Design review of an antibody Fv against ribosome-binding factor A

The binder covered a surface of Chloroflexota ribosome-binding factor A made of a helical stretch, the neighbouring beta strands and their adjoining loops. Charged and polar side chains lay there among small hydrophobic patches. All structures and binding outcomes described here came from computation, and none was measured.

Target sequence: MSKIRQERTAEQIQFILSELFLREVSDPRLIGITVTQVLIDRELQHANIYVNALGDEEREEEVMAGLASATGFLRGQIAQRLDLRSAPVVRFHWDPRLRYAEEVNDLLDSLEIPPATDDAPPADVVDAAGE

Starting Fv: VH: QVQLQQSDAELVKPGASVKISCKASGYDFTNNLMHWVKQKPEQGLEWIGYIEFSNGNTKYNEKFKGKATLTADKSSSTAYMQLNSLTSEDSAVYFCKMEGPDYWGQGTTLTVSS VL: DIVMTQSQKFMSTSLGNRVSVTCKASQNIISPLAWFQQKPGQSPKTLIYSAKYRQSGVPDRFTGSGSGTDFTLTINNVQSEDLAEYFCQQDFSDPYTFGGGTKLEIK

This is the structural model for those sequences.
């Protein structure tokens, strides 16, 4: 159950960030980047966001510096668009081959996690209705 | 540029409380996290917690729950850390640190003297 | 809690040499690891974020490498101003823990 909510939230964040990078971000270091995956922990406290500049792999350092500078703005947009009181802590990763995300998922599943408090999902009915 | 200016050094008695400030300038910090870090010469660095300016949301290292209380005033871009029930173990240098982008305050020395 | 271990507490080197400061995580943290420099009497300064990316204004003789559990800060062409203590910190999972530090002496 909590894994389904993790995946839905990650998909929402990926959509939001993709829209932001396409339409709203003006930092030239972030032009033409792709969000390849978003992974979030069970408590929805840490979001691992994977990016690439497809066709321009040599931009890694400039993209990562731009993302570091934009962290506050991006967190604010995530919180606003998901109607959250606060966004998760974000950590950006360069995705060299679009396969790195599976390794992160395995690691996140292995961490000790405090009990969820504010969004323990109700039964599957709520998620089915949310579509 | 971004600057984090912390309040002056404090000398206090055991059992008292102290409130350390960290004023941020040169950037819109509304959605940034402000972290607090404790440093003792022989024990290294410890993460205390963070606060988000926009909403006052906090996260604490379990070790510091009940010892530290983090607050912020977003209109003045100032974060605060209150330390309660002070003992000699609380004597340290305390830093604020902005996340994304990273900047460190100059540190505030706290001396708890019996 | 994730334990960060810097096994070398002290290192001594000469000007112009290359040194490597190591940091080991007690579990896989992928790459959210920062390196800090702290000169005597000063606040820490961020050198490296996410294991390998230099903070703005940091000389390119500082490089970070590694992922997973084993991380390295390499200082090429050591200068006199590199006399400092170097700390790692994981920021993958709270509490965001620090290594014990490595003091670099220059002779």
């Amino acid at each position: 159950m909590s894994k389904i909510r993790q995946e839905r939230t990650a998909e929402q964040i990926q959509f939001i960030l993709s829209e932001l990078f396409l339409r709203e971000v003006s930092d030239p270091r972030l032009i033409g980047i792709t969000v390849t995956q978003v992974l979030i922990d069970r408590e929805l406290q840490h979001a691992n966001i994977y990016v690439n500049a497809l066709g321009d792999e040599e931009r890694e350092e400039e993209v990562m510096a731009g993302l570091a500078s934009a962290t506050g703005f991006l967190r604010g947009q995530i919180a606003q668009r998901l109607d959250l009181r606060s966004a998760p802590v974000v950590r950006f990763h360069w995705d060299p081959r679009l396969r790195y995300a599976e390794e992160v998922n395995d690691l996140l599943d292995s961490l000790e996690i405090p009990p969820a408090t504010d969004d323990a999902p109700p039964a599957d009915v709520v998620d089915a209705a949310g579509e | 540029q971004v600057q984090l200016q912390q309040s002056d050094a404090e000398l206090v008695k055991p059992g008292a409380s102290v409130k350390i400030s960290c004023k941020a300038s040169g950037y819109d910090f509304t959605n940034n996290l402000m972290h607090w870090v404790k440093q003792k010469p022989e024990q290294g660095l410890e993460w205390i917690g963070y606060i988000e300016f926009s909403n006052g949301n906090t996260k604490y290292n379990e070790k510091f729950k009940g010892k530290a209380t983090l607050t912020a005033d977003k209109s003045s871009s100032t974060a605060y850390m209150q330390l309660n029930s002070l003992t000699s173990e609380d004597s340290a240098v305390y830093f604020c640190k902005m996340e994304g982008p990273d900047y460190w305050g100059q540190g505030t020395t706290l001396t708890v003297s019996s | 809690d994730i334990v960060m271990t810097q096994s070398q507490k002290f290192m001594s080197t000469s000007l112009g040499n290359r040194v490597s400061v190591t940091c080991k995580a007690s579990q896989n943290i992928i790459s959210p690891l920062a390196w800090f420099q702290q000169k005597p009497g000063q606040s820490p300064k961020t050198l490296i974020y996410s294991a390998k990316y230099r903070q703005s204004g940091v000389p390119d003789r500082f490089t970070g490498s590694g992922s997973g559990t084993d991380f390295t800060l390499t200082i090429n062409n050591v200068q006199s101003e590199d006399l400092a203590e170097y700390f790692c910190q994981q920021d993958f999972s709270d509490p965001y823990t620090f290594g014990g530090g490595t003091k670099l002496e220059i002779k």

Numbering is sequential along each chain and follows no antibody scheme. Binder residues are marked heavy-chain or light-chain, and unmarked residues belong to the target. Each step was compared with the template, the best design up to that point, beginning with the starting Fv.

Step 1. Heavy-chain L33W + E99Y was predicted to bind far more poorly than the template. In the template, the CDR-H1 leucine had packed against the target's R75, and the CDR-H3 glutamate had formed a salt bridge with R91. The variant could not be placed reliably on the target. Added bulk and the loss of a charge pair were both plausible causes, but their effects could not be separated.

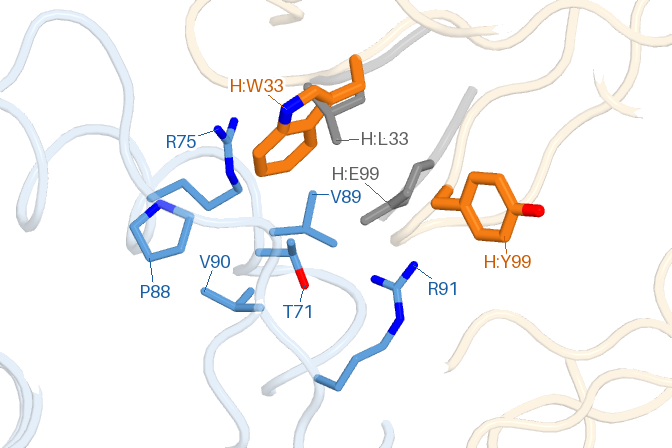
Heavy-chain L33W + E99Y laid onto the template's pose near R75, V89 and R91, with old side chains gray, new ones orange and target residues blue. Here and below, any dashes link polar atoms that lie close in one sampled model; the text follows the consensus of the predictions, so the two can differ.

Step 2. Relative to the template, light-chain P32Y made the Fv a far poorer predicted binder. The CDR-L1 proline had rested against R91 and H93 on the target's strands, and with tyrosine no trustworthy binding pose emerged. The large ring probably could not fit the space that proline had occupied.

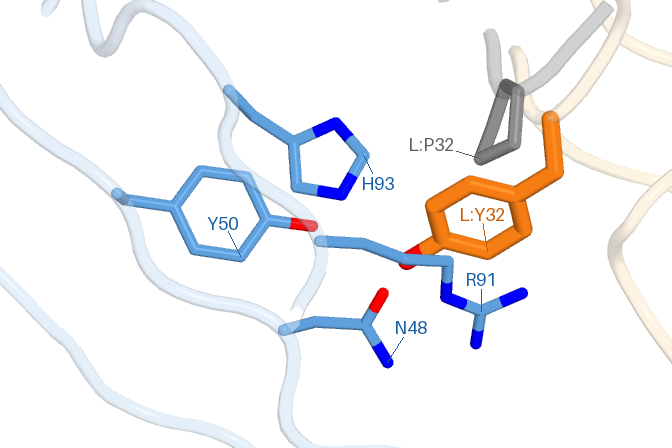
Light-chain P32Y beside the target's N48, Y50, R91 and H93.

Step 3. With heavy-chain E52Q in place, predicted binding fell sharply. This CDR-H2 glutamate had made a salt bridge with R75 and a hydrogen bond to S86, whereas the variant's position on the target was uncertain. Glutamine keeps nearly the same shape and can still form hydrogen bonds, so the negative charge was most likely what mattered.

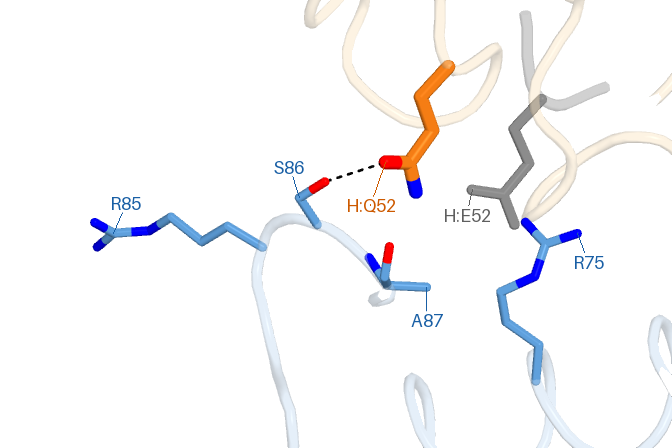
Heavy-chain E52Q with the target's R75, R85, S86 and A87.

Step 4. Light-chain Y49V was expected to bind less well than the template. Although a framework residue, the tyrosine had reached the target's helix, hydrogen bonding to the backbone of A65 and packing on A68. Valine, shorter and without a hydroxyl, only grazed A68. The pose shifted and heavy-chain N31 lost its packing on G72, suggesting that the tyrosine helped seat the whole Fv.

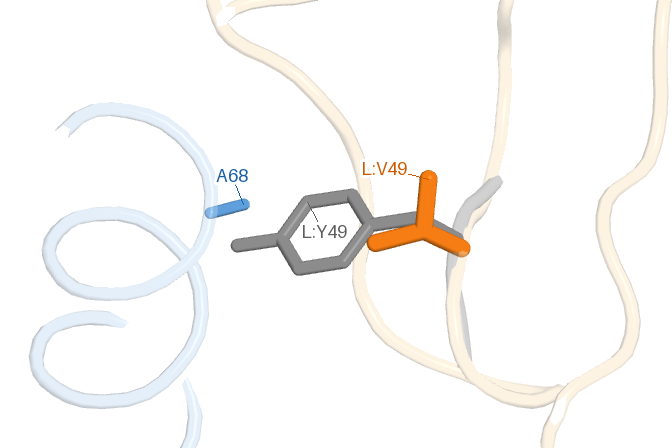
Light-chain Y49V near the target's A68, with the old binder laid onto the new pose.

Step 5. For light-chain P32S, the computed verdict was better binding, and the variant became the template. Proline had packed on R91 and H93, while serine made only light contact with those two and N48. Light-chain S31 also lost its hydrogen bond to H93, so the contacts did not explain the gain. A small polar residue may have suited this polar patch better, or removing proline may have relaxed the loop.

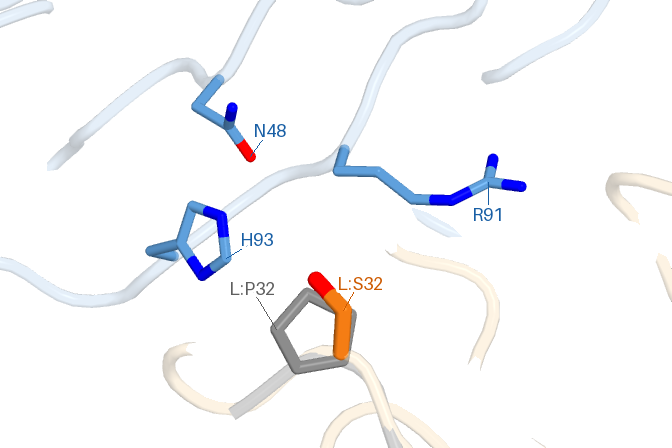
Light-chain P32S beside the target's N48, R91 and H93.

Step 6. The light-chain I30F variant was modelled as binding far less tightly than the template. The CDR-L1 isoleucine had packed on H93, but phenylalanine left that residue and merely brushed the target's Y50. A new hydrogen bond from light-chain S50 to the backbone of F92 did not compensate. The rigid ring apparently could not reproduce the fit of the branched side chain.

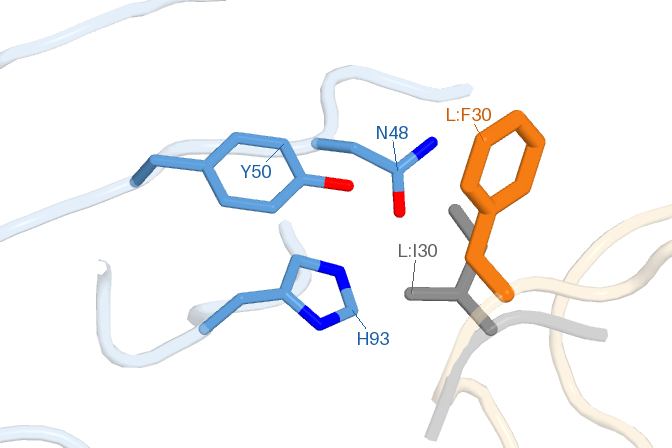
Light-chain I30F with the target's N48, Y50 and H93.

Step 7. Predictions for light-chain S50G suggested essentially unchanged binding, and the template was kept. The CDR-L2 serine had only skimmed M64 and F92, and glycine made no lasting contact with the target. This side chain appeared to contribute little.

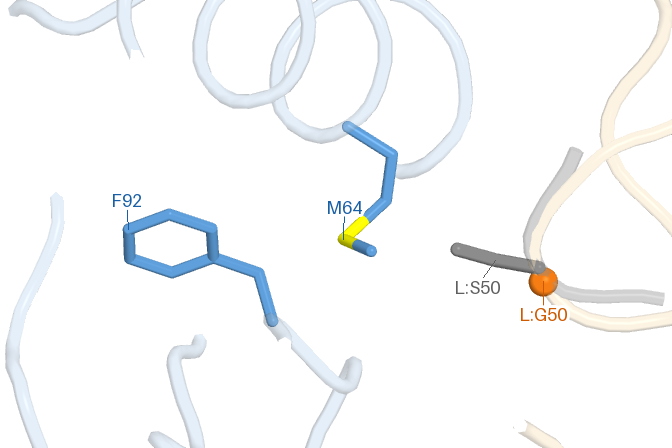
Light-chain S50G near the target's M64 and F92.

Step 8. Compared with the template, heavy-chain L33W + light-chain Y96S gave a far weaker predicted binder. Tryptophan extended the leucine's packing on R75 to G76 and A87, while serine in CDR-L3 gave up the tyrosine's hydrogen bond to H46 and made no stable contact. Heavy-chain E52 lost its salt bridge with R75, heavy-chain E99 switched from R91 to R75, and heavy-chain Y50 gained a hydrogen bond to R75. Heavy-chain N31 also came off G76. The rearranged charge pairs may have been costly, though neither mutation could be blamed alone.

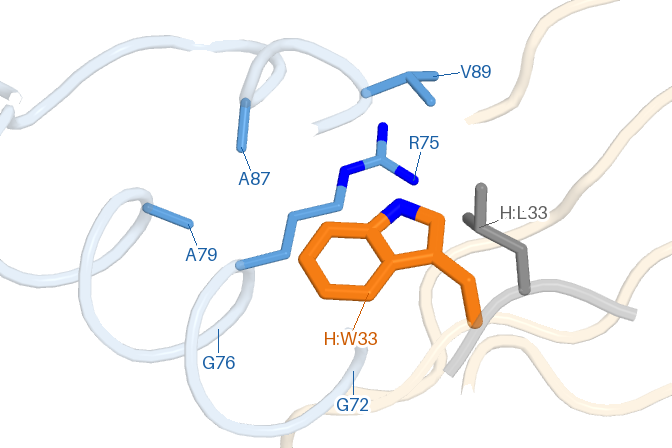
Heavy-chain L33W among the target's G72, R75, G76, A79, A87 and V89.

Step 9. With heavy-chain Y50Q, predicted binding dropped. The CDR-H2 tyrosine had packed on V89, which glutamine hardly reached. A flexible polar side chain probably covered this hydrophobic strand residue less well than a flat ring did.

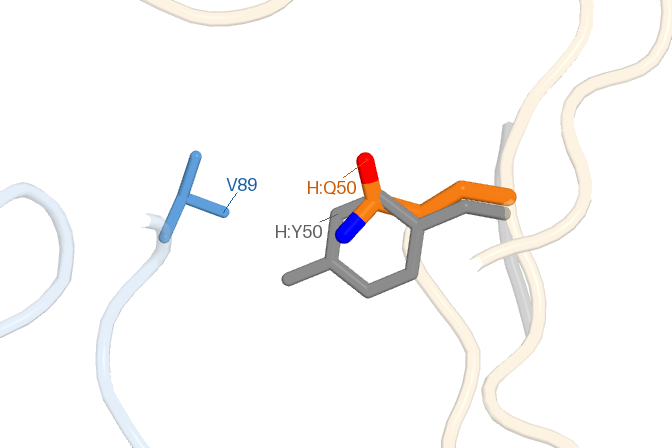
Heavy-chain Y50Q beside the target's V89.

Step 10. Light-chain S31N was predicted to bind less tightly than the template. Asparagine turned the CDR-L1 serine's faint contact with H93 into a hydrogen bond, but neighbouring light-chain I30 stopped packing on that histidine. As in step 6, the loss of this packing accompanied a poorer prediction, so it may have been worth more than the added bond.

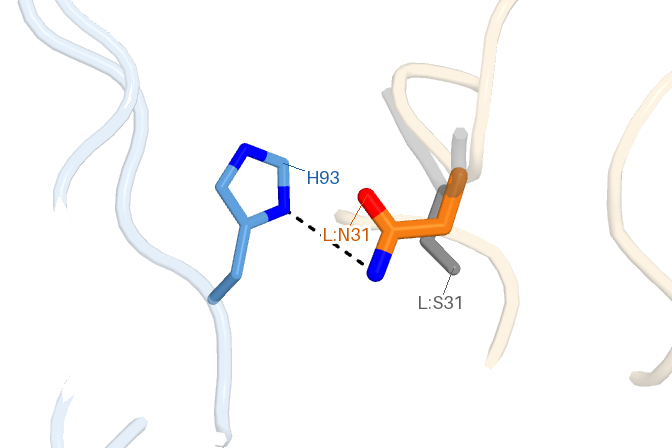
Light-chain S31N beside the target's H93.

Step 11. The computed call on heavy-chain L33Q was much worse binding. Leucine had packed on R75, whereas glutamine lay only loosely against R75 and V89. This mutation isolated the position and suggested that the space between the arginine's aliphatic stem and the valine favored a hydrophobic side chain.

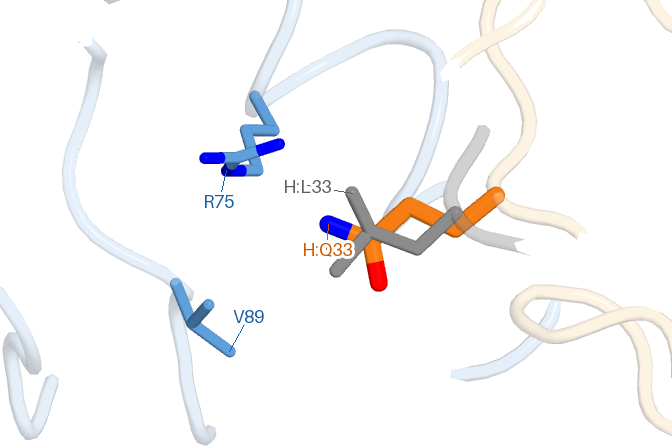
Heavy-chain L33Q with the target's R75 and V89.

Step 12. The variant with heavy-chain N57H + light-chain I30P was predicted to bind less tightly than the template. In CDR-H2, histidine packed on S86, where asparagine had only grazed R85 and S86. Proline gave up the isoleucine's packing on H93 and held no contact of its own, and heavy-chain K59 lost its hydrogen bond to Q45. The result fitted the earlier losses at H93, but the histidine's own effect remained unknown.

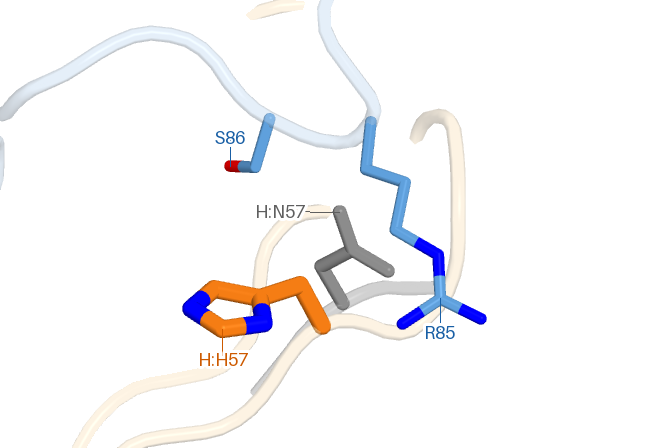
Heavy-chain N57H near the target's R85 and S86.

Step 13. Modelling heavy-chain L33Q + P101Q suggested far poorer binding. The glutamine replacing leucine did pack on R75 this time, but the one in CDR-H3 lost the proline's contact with S69. The pose moved, with heavy-chain E99 again trading R91 for R75, heavy-chain N31 leaving G76 for F73, and light-chain Y49 coming off M64. Heavy-chain L33Q had been very costly alone, so the outcome said little about the proline.

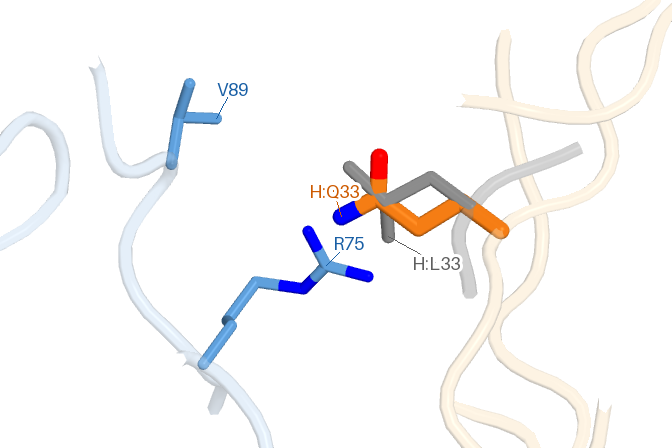
Heavy-chain L33Q beside the target's R75 and V89.

Step 14. Relative to the template, light-chain D94L made a better predicted binder, and it was carried forward. The CDR-L3 aspartate had scarcely met Q45 and H46, and leucine packed on both. Hydrogen bonds also appeared from heavy-chain Y50 to Q45 and from light-chain Y96 to R91, although heavy-chain L33 no longer packed on R75. Replacing an unpaired charge with a nonpolar side chain probably let this edge of the interface close more snugly.

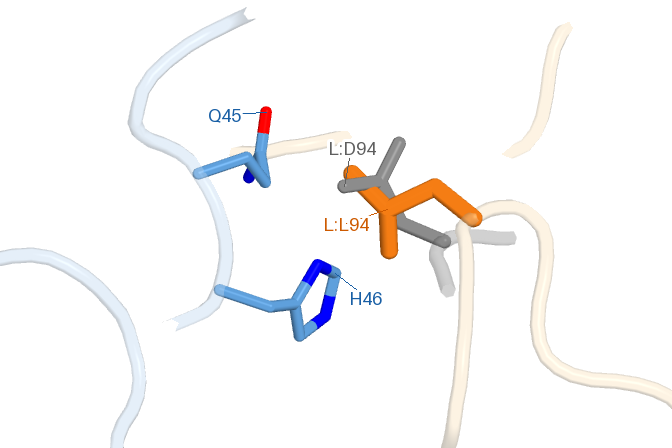
Light-chain D94L with the target's Q45 and H46.

Step 15. With light-chain Y53H + S93A in place, predicted binding fell steeply. The CDR-L2 tyrosine had hydrogen bonded to E60 and packed on E60, E61 and M64. Histidine kept most of this, exchanging the packing on E61 for a hydrogen bond, and alanine in CDR-L3 touched H46 as lightly as serine had. Elsewhere, light-chain I30 slid from H93 to the target's Y50, light-chain D91 lost its backbone hydrogen bond to R91, and heavy-chain Y50 lost its bond to Q45. New contacts from heavy-chain N57 to S86 and light-chain S32 to H93 did not make up the difference. The cost may have come from these distant changes, which could not be assigned to either mutation.

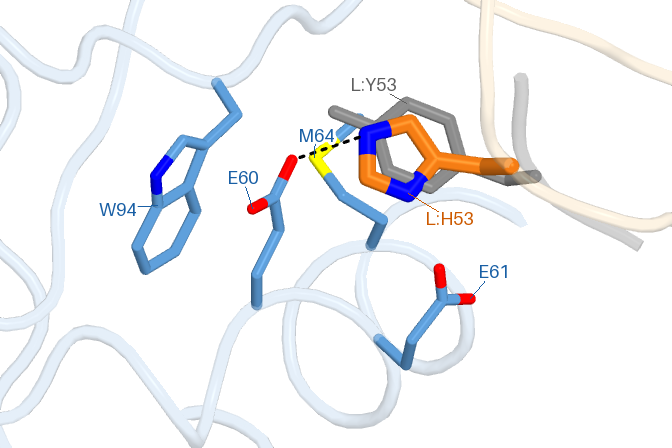
Light-chain Y53H with the target's E60, E61, M64 and W94.

Step 16. Light-chain Y53K was expected to bind far worse than the template. Lysine might have seemed a good partner for the tyrosine's acidic neighbours, E60 and E61, yet the variant yielded no dependable pose. The tyrosine's broad ring over the helix, together with its hydrogen bond to E60, probably supplied a fit that a positive charge could not replace.

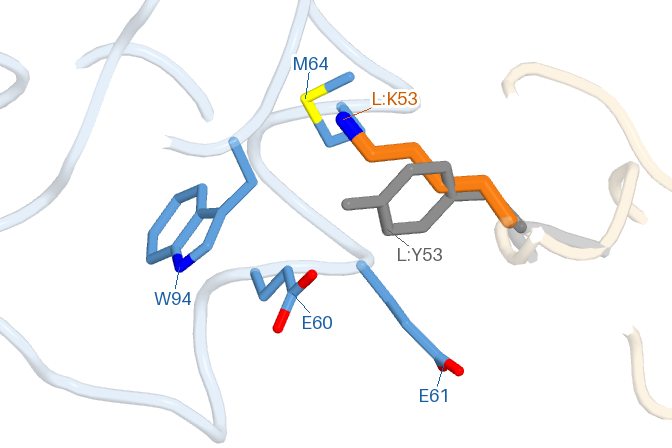
Light-chain Y53K laid onto the template's pose near the target's E60, E61, M64 and W94.

Step 17. For heavy-chain Y27R + light-chain S32N, the prediction was better binding, and both mutations were kept. In CDR-H1, arginine only brushed S69, just as tyrosine had in the template. Asparagine converted the serine's faint contacts into hydrogen bonds with N48 and H93 and packing on R91. A compact amide seemed well matched to this polar patch, making it the likelier source of the gain, although neither mutation was tested alone.

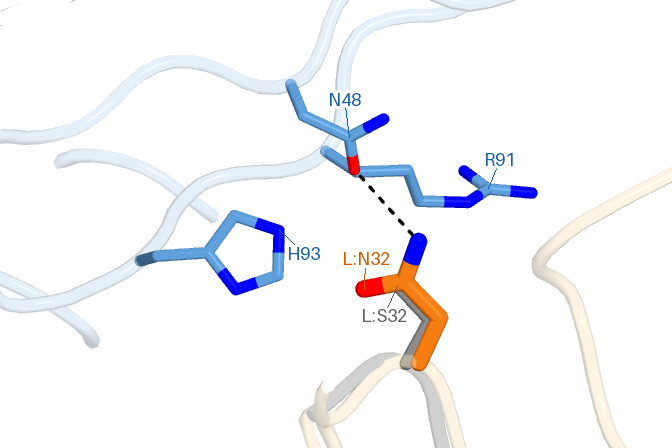
Light-chain S32N beside the target's N48, R91 and H93.

The best design overall came from step 17 and differed from the start by heavy-chain Y27R and light-chain P32N + D94L. It was predicted to bind far better than the starting Fv, and its interface was modelled with confidence.

Final Fv: VH: QVQLQQSDAELVKPGASVKISCKASGRDFTNNLMHWVKQKPEQGLEWIGYIEFSNGNTKYNEKFKGKATLTADKSSSTAYMQLNSLTSEDSAVYFCKMEGPDYWGQGTTLTVSS VL: DIVMTQSQKFMSTSLGNRVSVTCKASQNIISNLAWFQQKPGQSPKTLIYSAKYRQSGVPDRFTGSGSGTDFTLTINNVQSEDLAEYFCQQDFSLPYTFGGGTKLEIK

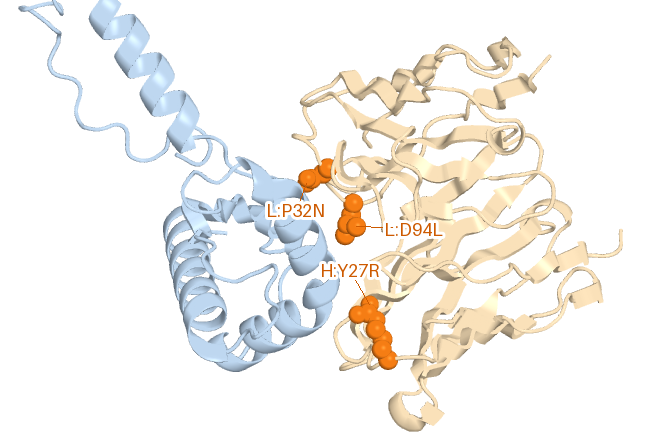
The final complex, with the target pale blue, the binder pale orange and the side chains that differ from the start shown as orange spheres.

The predictions favored a binder that gave each of the target's two central arginines an acidic partner. R75 paired with heavy-chain E52, where even glutamine was poorly tolerated. R91 paired with heavy-chain E99 and light-chain D91 in the final model, though neither was tested alone.

On the strands and the adjoining loop, the predictions favored closely fitted side chains. These were isoleucine at light-chain 30 against H93, a small polar residue at light-chain 32 facing N48 and H93, and leucine at light-chain 94 against Q45 and H46. Heavy-chain L33 and Y50 supplied hydrophobic cover for V89, and light-chain Y96 hydrogen bonded to H46 and R91. Along the helix from E60 to A68, tyrosines at light-chain 49 and 53 were preferred, each combining ring packing with hydrogen bonding.

The predictions argued against aromatic rings at light-chain 30 and 32, glutamine at heavy-chain 33 or 50, valine at light-chain 49 and lysine at light-chain 53. Tryptophan at heavy-chain 33 also fared badly, but was only tried alongside other mutations. Added hydrogen bonds gave no predicted benefit in variants that lost the packing on H93 or displaced the salt bridges to R75 and R91.